Designing a minibinder for a Rhabditida glutathione transferase

The target is a glutathione transferase from Rhabditida, with this sequence: MVQYKLTYFDGRGAAEVIRQLFVLAGQEYKDVRLTHEEWPKHKAEMPFGQLPVLEVDGKQLPQSFAIVRFLARKFGFAGKNAWEEAVVDSIADQYKDFMNEVRPFFRVVMGMDKGDVKAMEKDVFEPARQKFLTMITKILKQNKSGMFSFPKVS

The starting binder has this sequence: MSEKLKKIQEDFEDALDALDIPKEQKPQIRELIRQIFESLETNSPELLLLIVNDLVQIAEMYGSPEELAFFEKLEDDVFEYFIEKRQ

Folding the sequences together gives this model.
């Protein structure tokens, strides 16, 4: 029986999607939640000095996207073969690139930075969105096999 | 996009209109949500859950309490969609 332990802060954050994958799979795990006061004493014990960290039979896996990919593959949420899993990874990576490109726009929209929202929508957000959609559409058209399916319980 | 997922999107668009946030932010938030749901023509729980979770993290970082609660509800509703679909 594989033993899973997830360590994060007491909150949603990057850990919430990981917790959701465990629940969706019906897989028991230990949900360890550190306070911010406790964290400094544990930081040096973590592989990259960051949370979340997943332990699988005592072996530590850091980085939330890596943890999600590992669990989604293990639980059958990432496609039915290595090719479909790689396509899912590529789409997720393109999404991260898209979000990095549009972060300046979101900072202005959310009031963190001053700027012309309408100008940035046209100059930053719209070009990045169109590029992302074009890329995703192309990859999905190339992979029409129904590669994204749910495992059924029992 | 499935009818249940489209319904979730529509419910969030309606709820966004009721949120007490600056009017100039509502169109951008609505368009972002629409693009995410329309761009992910997939049943992959990994992709949709991951992306919605990223939006919640952005709201934690930059958003008001009302904006955060809105995206947390989106995260919960998308998760419940996949739970129901398993059955």
């Amino acid at each position: 029986m594989v033993q899973y332990k997830l360590t994060y802060f007491d909150g949603r954050g990057a850990a919430e999607v990981i917790r959701q994958l465990f629940v969706l799979a019906g897989q028991e795990y230990k949900d360890v939640r550190l306070t911010h006061e406790e964290w400094p004493k544990h930081k040096a014990e973590m592989p990259f000095g960051q949370l979340p960290v997943l332990e699988v039979d005592g072996k530590q896996l850091p980085q939330s996207f890596a943890i999600v990919r590992f669990l989604a593959r293990k639980f059958g949420f990432a496609g039915k073969n290595a090719w479909e899993e790689a396509v899912v990874d590529s789409i997720a990576d393109q999404y991260k690139d898209f979000m990095n490109e549009v972060r300046p726009f979101f900072r202005v929209v959310m009031g963190m930075d001053k700027g012309d929202v309408k100008a940035m929508e046209k100059d930053v957000f719209e070009p990045a969105r169109q590029k992302f959609l074009t890329m995703i559409t192309k990859i999905l058209k190339q992979n029409k096999s129904g590669m994204f399916s749910f495992p059924k319980v029992s | 996009m499935s009818e249940k997922l489209k319904k979730i999107q529509e419910d969030f668009e309606d709820a966004l209109d009721a949120l007490d946030i600056p009017k100039e932010q509502k169109p951008q938030i609505r368009e972002l949500i629409r693009q995410i749901f329309e761009s992910l023509e997939t049943n992959s729980p990994e992709l949709l859950l991951l992306i919605v979770n990223d939006l919640v993290q952005i709201a934690e970082m930059y958003g008001s309490p009302e904006e955060l609660a809105f995206f947390e509800k989106l995260e919960d509703d998308v998760f419940e969609y996949f739970i129901e679909k398993r059955q």

Every structure and outcome here comes from computation, and no affinity has been measured.

1. What does F79Q do in the binder's fourth helix? It is predicted to weaken binding sharply. F79 rests against the target's Q20 and V23, whereas the mutant cannot be placed on the target with confidence. Glutamine is smaller and more polar than phenylalanine, so this patch probably needs the broad, nonpolar ring. The starting design remains the parent sequence.

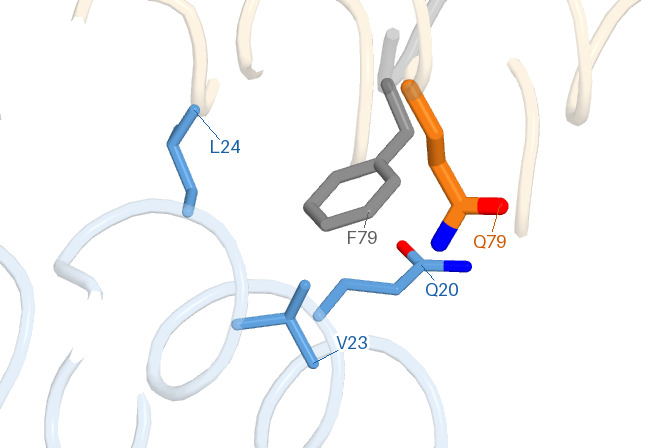
F79Q near target Q20, V23 and L24, with the old side chain gray, the new one orange and the target's residues blue. Only one of the repeated predictions is pictured each time, with dashes for its possible hydrogen bonds; the text counts only contacts that most of the models share.

2. How does S39F/T42I/N53K fare, with replacements in the second helix, the following loop and the third helix? It comes out far behind in the prediction, with no reliable bound structure. In the parent sequence, S39 and T42 only graze target L140 and F148, while N53 meets V17 and hydrogen bonds to the backbone of G13. A long, charged lysine may suit that spot poorly, but any of the three replacements could be responsible. None is kept.

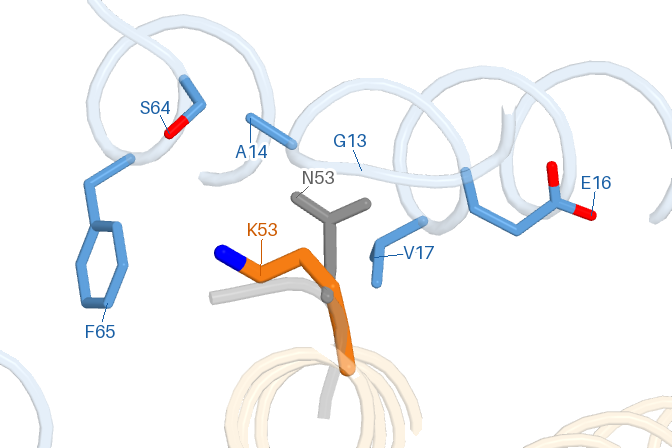
N53K among target G13, A14, E16, V17, S64 and F65.

3. What happens with N53L? A large gain in affinity is predicted. Leucine keeps the contact with target V17 but gives up the hydrogen bond to G13, and the binder shifts on the target. In its second helix, Q25 leaves target V109 to hydrogen bond with R129, and Q28 bonds to the backbone of Q130. Binder E46 also moves away from the similarly charged target D89. The gain may owe more to this new seating than to leucine's own contact. This mutant becomes the parent sequence.

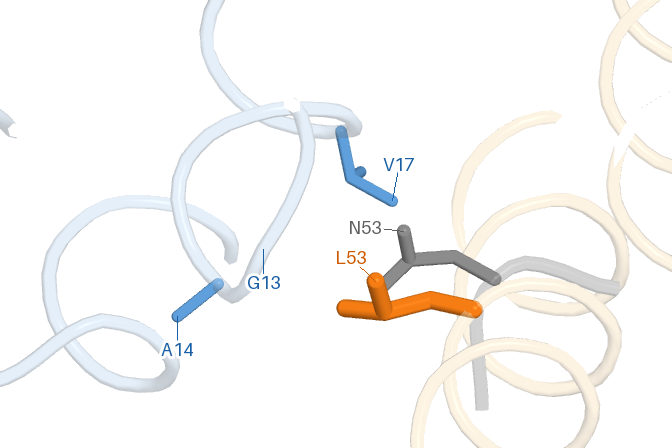
N53L beside target G13, A14 and V17, with the old binder laid onto the new pose.

4. Does removing a charge from the fourth helix with E75Q matter? The prediction hardly moves. E75 forms a salt bridge with target R12 but also lies near the negative E16. Glutamine hydrogen bonds to R12 and still touches E16, so the weaker attraction may be offset by the loss of repulsion. E75 stays.

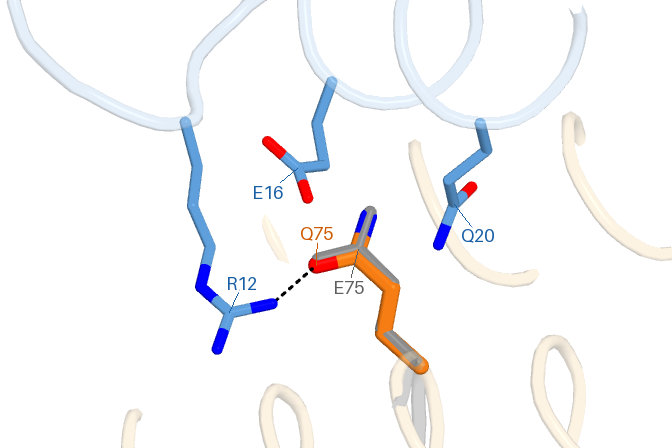
E75Q with target R12, E16 and Q20.

5. What comes of L50W/D54L/E60H, all in the third helix? Predicted affinity is about the same. Tryptophan meets target F65 and V68 just as L50 does, and leucine takes over the contacts of D54 with Y95 and F132. Histidine loses the faint touch that E60 makes on G13. This aromatic stretch of the target seems to accommodate more hydrophobic bulk without rewarding it, though opposing effects could cancel. The parent sequence stands.

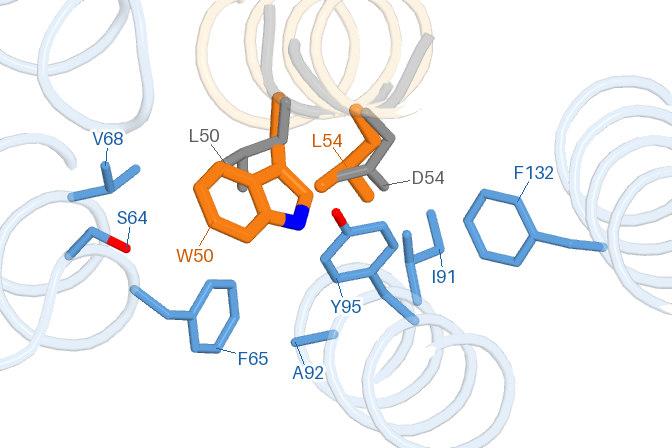
L50W and D54L amid target F65, V68, I91, A92, Y95 and F132.

6. How does the second helix take L32H? This replacement is expected to reduce affinity greatly. Since the shift in pose, L32 has lain against target T137, and with histidine there the complex has no dependable arrangement. A rigid, polar ring probably fits badly where leucine offers a nonpolar surface to the target's helix. L32 is retained.

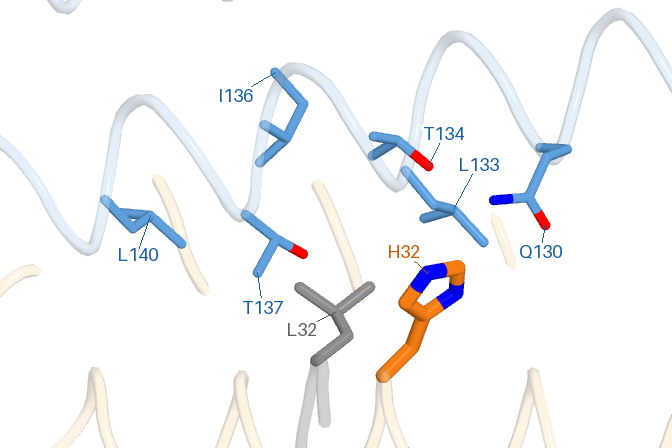
L32H facing target Q130, L133, T134, I136, T137 and L140.

7. What about S44P, in the loop leading into the third helix? Binding is predicted to be essentially unchanged. Serine touches target A78 and F148, and proline keeps both and adds G79. Proline often sits comfortably just before a helix, which may explain why it is tolerated. It is not carried forward.

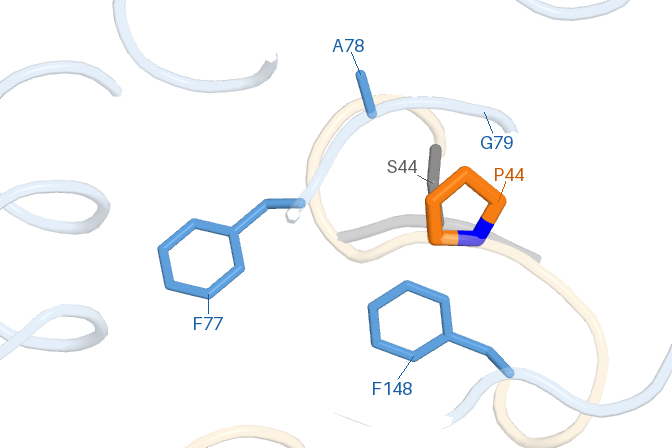
S44P next to target F77, A78, G79 and F148.

8. Where does T42R/L50Y/I51P land, with one replacement in that loop and two in the third helix? It falls far behind in the prediction. Arginine loses the light contact of T42 with target G146, M147 and F148. Tyrosine keeps F65 and V68, adds V88 and A92, and hydrogen bonds to the backbone of R69. Proline keeps I91 and I136 but loses L140, and the binder's S44 and P45 let go of target F148. A proline inside a helix disrupts backbone hydrogen bonding, making I51P a plausible but unproven cause. All three are discarded.

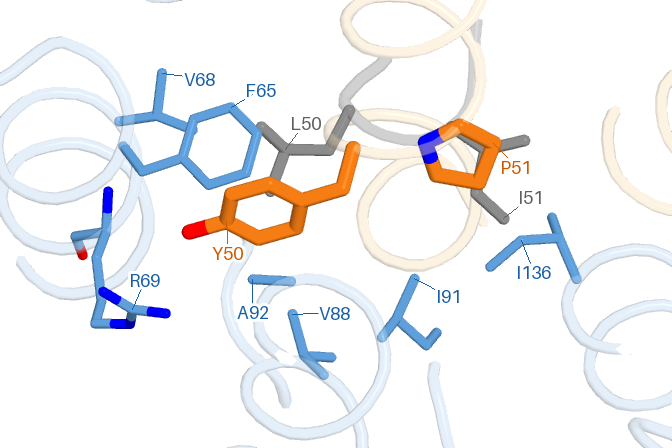
L50Y and I51P with target F65, V68, R69, V88, I91, A92 and I136.

9. What is the effect of Q35A/S44P/Y62S, in the second helix and two loops? The mutant comes out roughly level in the prediction. Alanine keeps target L140 but loses K141, and proline again adds G79. Y62 contacts target F105, F106, E121 and F125 and hydrogen bonds to E121, while serine reaches only F125. New contacts from binder E31 to target T137 and from binder M61 to target F125 may compensate, or the tyrosine may matter less than it appears to. The parent sequence is unchanged.

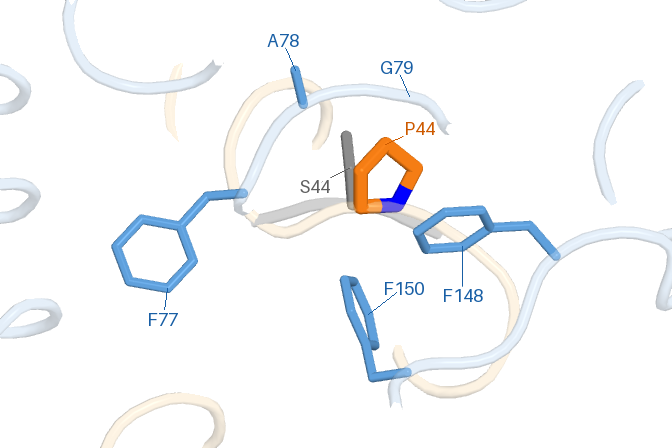
S44P beside target F77, A78, G79, F148 and F150.

10. Does L47M, early in the third helix, make a difference? Little change in affinity is expected. Leucine touches target V88, and the longer, flexible methionine also reaches V87 and I91, a natural match for these nonpolar side chains. Meanwhile binder N43 loses its hydrogen bond to target N143, and binder L50 loses target V68, perhaps evening things out. L47 remains for the next mutant.

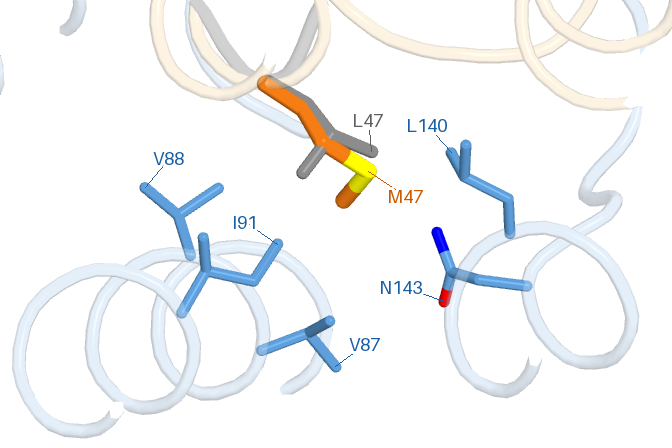
L47M near target V87, V88, I91, L140 and N143.

11. What follows from E72A in the fourth helix? The predicted binding is much as before. Alanine still touches target R12 but cannot form the salt bridge that E72 makes. Binder E75 is also paired with R12, which may make this bridge dispensable, and binder E60 gains a hydrogen bond to the backbone of target G13. The replacement is not adopted.

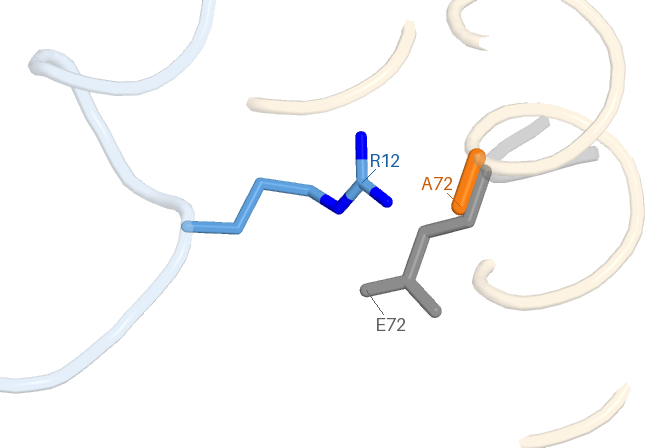
E72A and target R12.

12. How does Q57M in the third helix compare? It ties, more or less, in the prediction. Glutamine lies against target Y95, and methionine extends that contact to A14 and F65, while binder L50 loses target V68. Both side chains are long and flexible, and the site appears to accept either a polar or a nonpolar tip. Q57 stays.

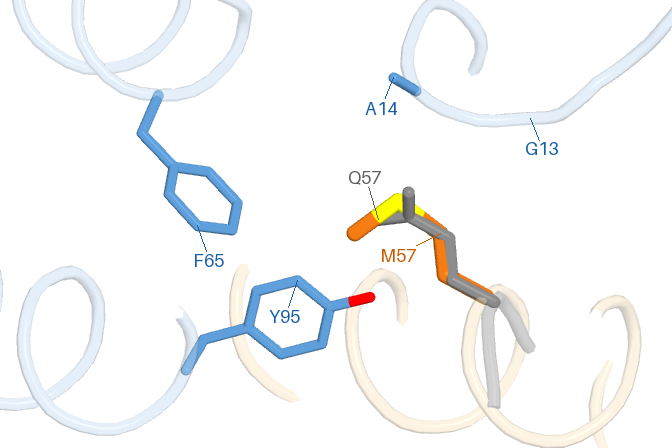
Q57M among target G13, A14, F65 and Y95.

13. What does L53M bring to the third helix? No appreciable change in binding is predicted. Methionine keeps leucine's contact with target V17 and adds A14. The two residues are similar in size and character, so they probably fill this space about equally well. The parent sequence keeps leucine.

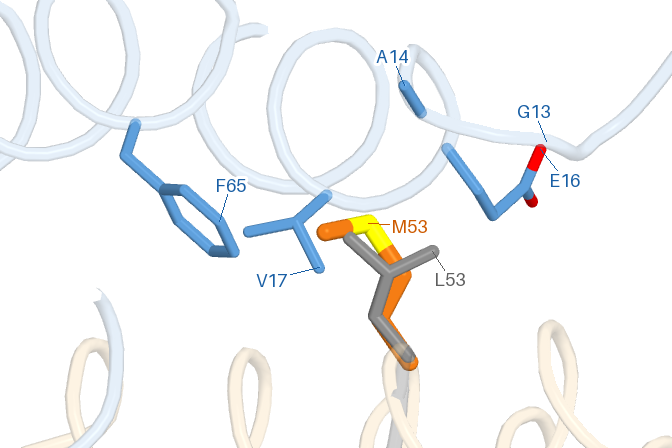
L53M with target G13, A14, E16, V17 and F65.

14. And D11E, in the first helix? Affinity is expected to stay about where it is. Neither acid makes a lasting contact with the target, and the charge is conserved. Binder R86 picks up target F77 and a hydrogen bond to the backbone of P151, which this replacement does not readily explain. D11 is left in place.

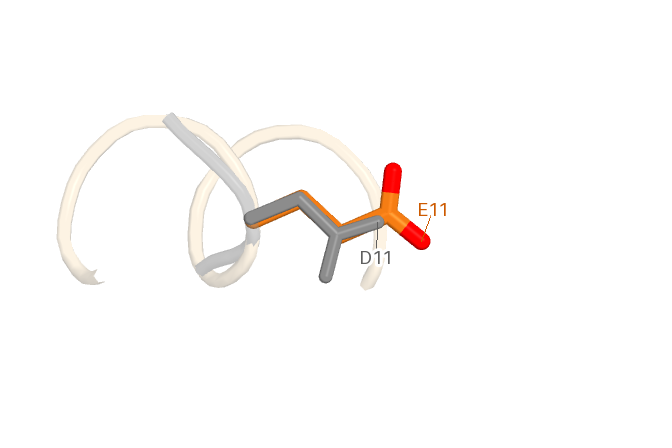
D11E, with no target residue close enough to be drawn.

15. How does I36L/E46N/D54E turn out, across the second and third helices? It is predicted to weaken binding substantially. Position 36 brushes target L140 either way. Asparagine at 46 still touches target A72, F77 and V88, but loses A78 and the backbone hydrogen bond that E46 makes with F77. Glutamate at 54 adds F65 to Y95 and F132. Elsewhere, binder L32, L50 and I51 lose target T137, V68 and I91, respectively. A loosened third helix could account for the decline, though no single replacement can be blamed. The mutant is set aside.

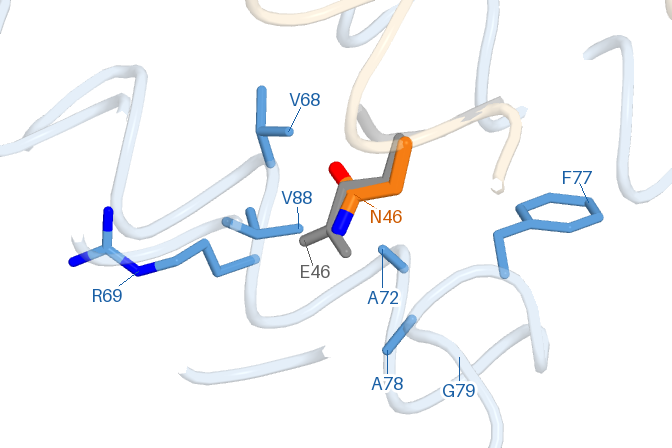
E46N surrounded by target V68, R69, A72, F77, A78, G79 and V88.

16. What results from Q35M/S39Q/L53I, again in the second and third helices? This combination is expected to reduce affinity. Methionine adds target K144 to L140 and K141, and glutamine turns the faint contact of S39 into a hydrogen bond with the backbone of L140, also reaching K144. Isoleucine, however, only skims G13, E16 and V17, and binder L49 loses V17. Branching close to the backbone may make isoleucine a poorer fit, but it is not tested alone. The parent sequence holds.

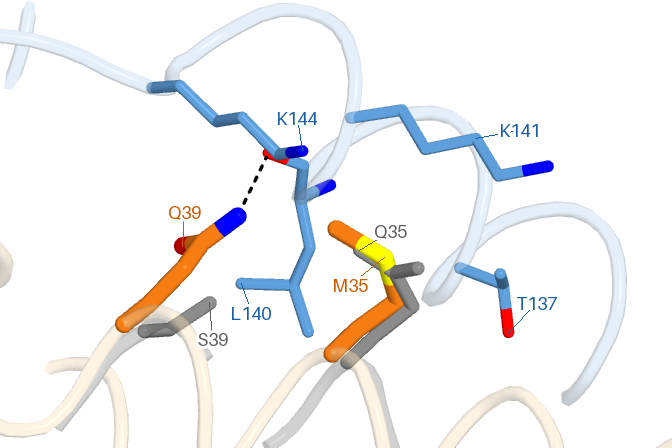
Q35M and S39Q facing target T137, L140, K141 and K144.

17. What of Q25S/I36G/F79Q, in the second and fourth helices? The prediction puts it far behind, and its position on the target is uncertain. Q25 hydrogen bonds to target E126 and R129, which may be beyond serine's reach. I36 only grazes L140, but glycine can destabilize a helix. F79Q removes the ring from target Q20 and V23, and its showing in the first mutant suggests it could be enough by itself. None is carried forward.

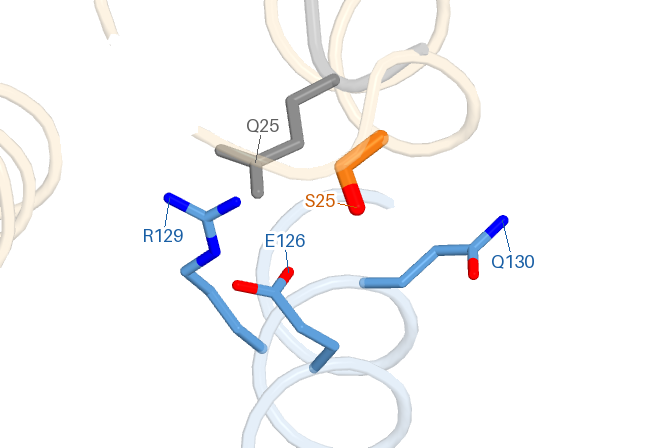
Q25S near target E126, R129 and Q130, with the mutant laid onto the earlier design's pose.

18. How does L47M/L53N/F82L perform, in the third and fourth helices? It is predicted to strengthen binding. Methionine again extends from target V88 to V87 and I91. The restored asparagine keeps V17 and regains its hydrogen bond to the G13 backbone, while binder Q57 and E60 also engage G13. Leucine at 82 only lightly touches target L24 and F150, where phenylalanine made fuller contact. L47M alone changed little and the other two are not isolated here, so the credit belongs to the combination. The shifted seating largely persists, showing that it does not require leucine at 53. All three are kept.

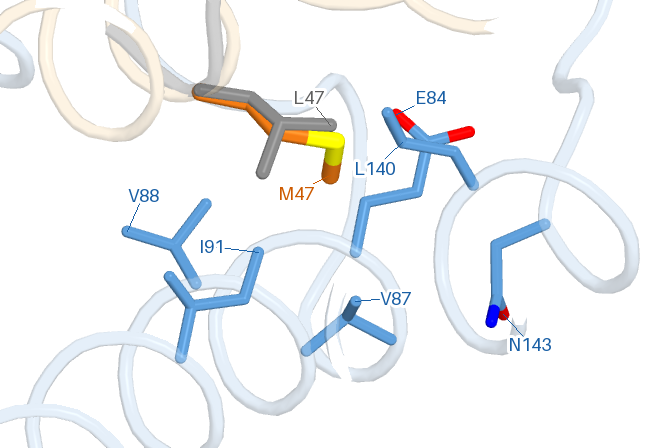
L47M with target E84, V87, V88, I91, L140 and N143.

This last mutant is the best design overall. It comes out far ahead of the start in the prediction, with a confidently modelled interface, yet differs from it only by L47M/F82L. Its sequence is: MSEKLKKIQEDFEDALDALDIPKEQKPQIRELIRQIFESLETNSPEMLLLIVNDLVQIAEMYGSPEELAFFEKLEDDVFEYLIEKRQ

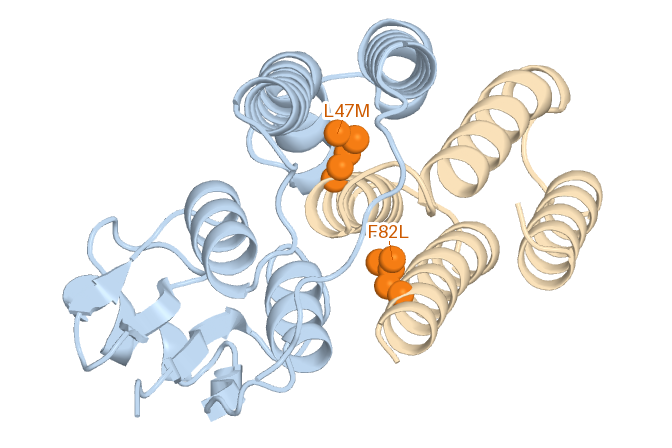
The whole final complex, with the target pale blue, the binder pale orange and the side chains that differ from the start as orange spheres.

For this target, the predictions most clearly favor keeping two nonpolar binder residues: the F79 ring against target Q20 and V23, and L32 against target T137. Between them, the binder's third helix supplies much of the interface, with M47, L50, I51 and I58 covering target F65, V87, V88, I91, Y95, F132 and I136. Binder position 53, beside target V17, can take leucine or methionine, or, in the final combination, an asparagine that bonds to the G13 backbone. The favored pose also has polar links from binder Q25 and Q28 to target R129 and Q130, from binder E46 to target R69 and the F77 backbone, and from the fourth helix's acids to target R12, although E72 or E75 can individually lose its charge.

The predictions argue against glutamine at binder position 79 and histidine at 32. With less certainty, because they appear only in combinations, they discourage proline at 51, glycine at 36, asparagine at 46, and lysine or isoleucine at 53. Extra contacts alone often bring no predicted gain, so a replacement is best judged by how the whole binder sits afterward.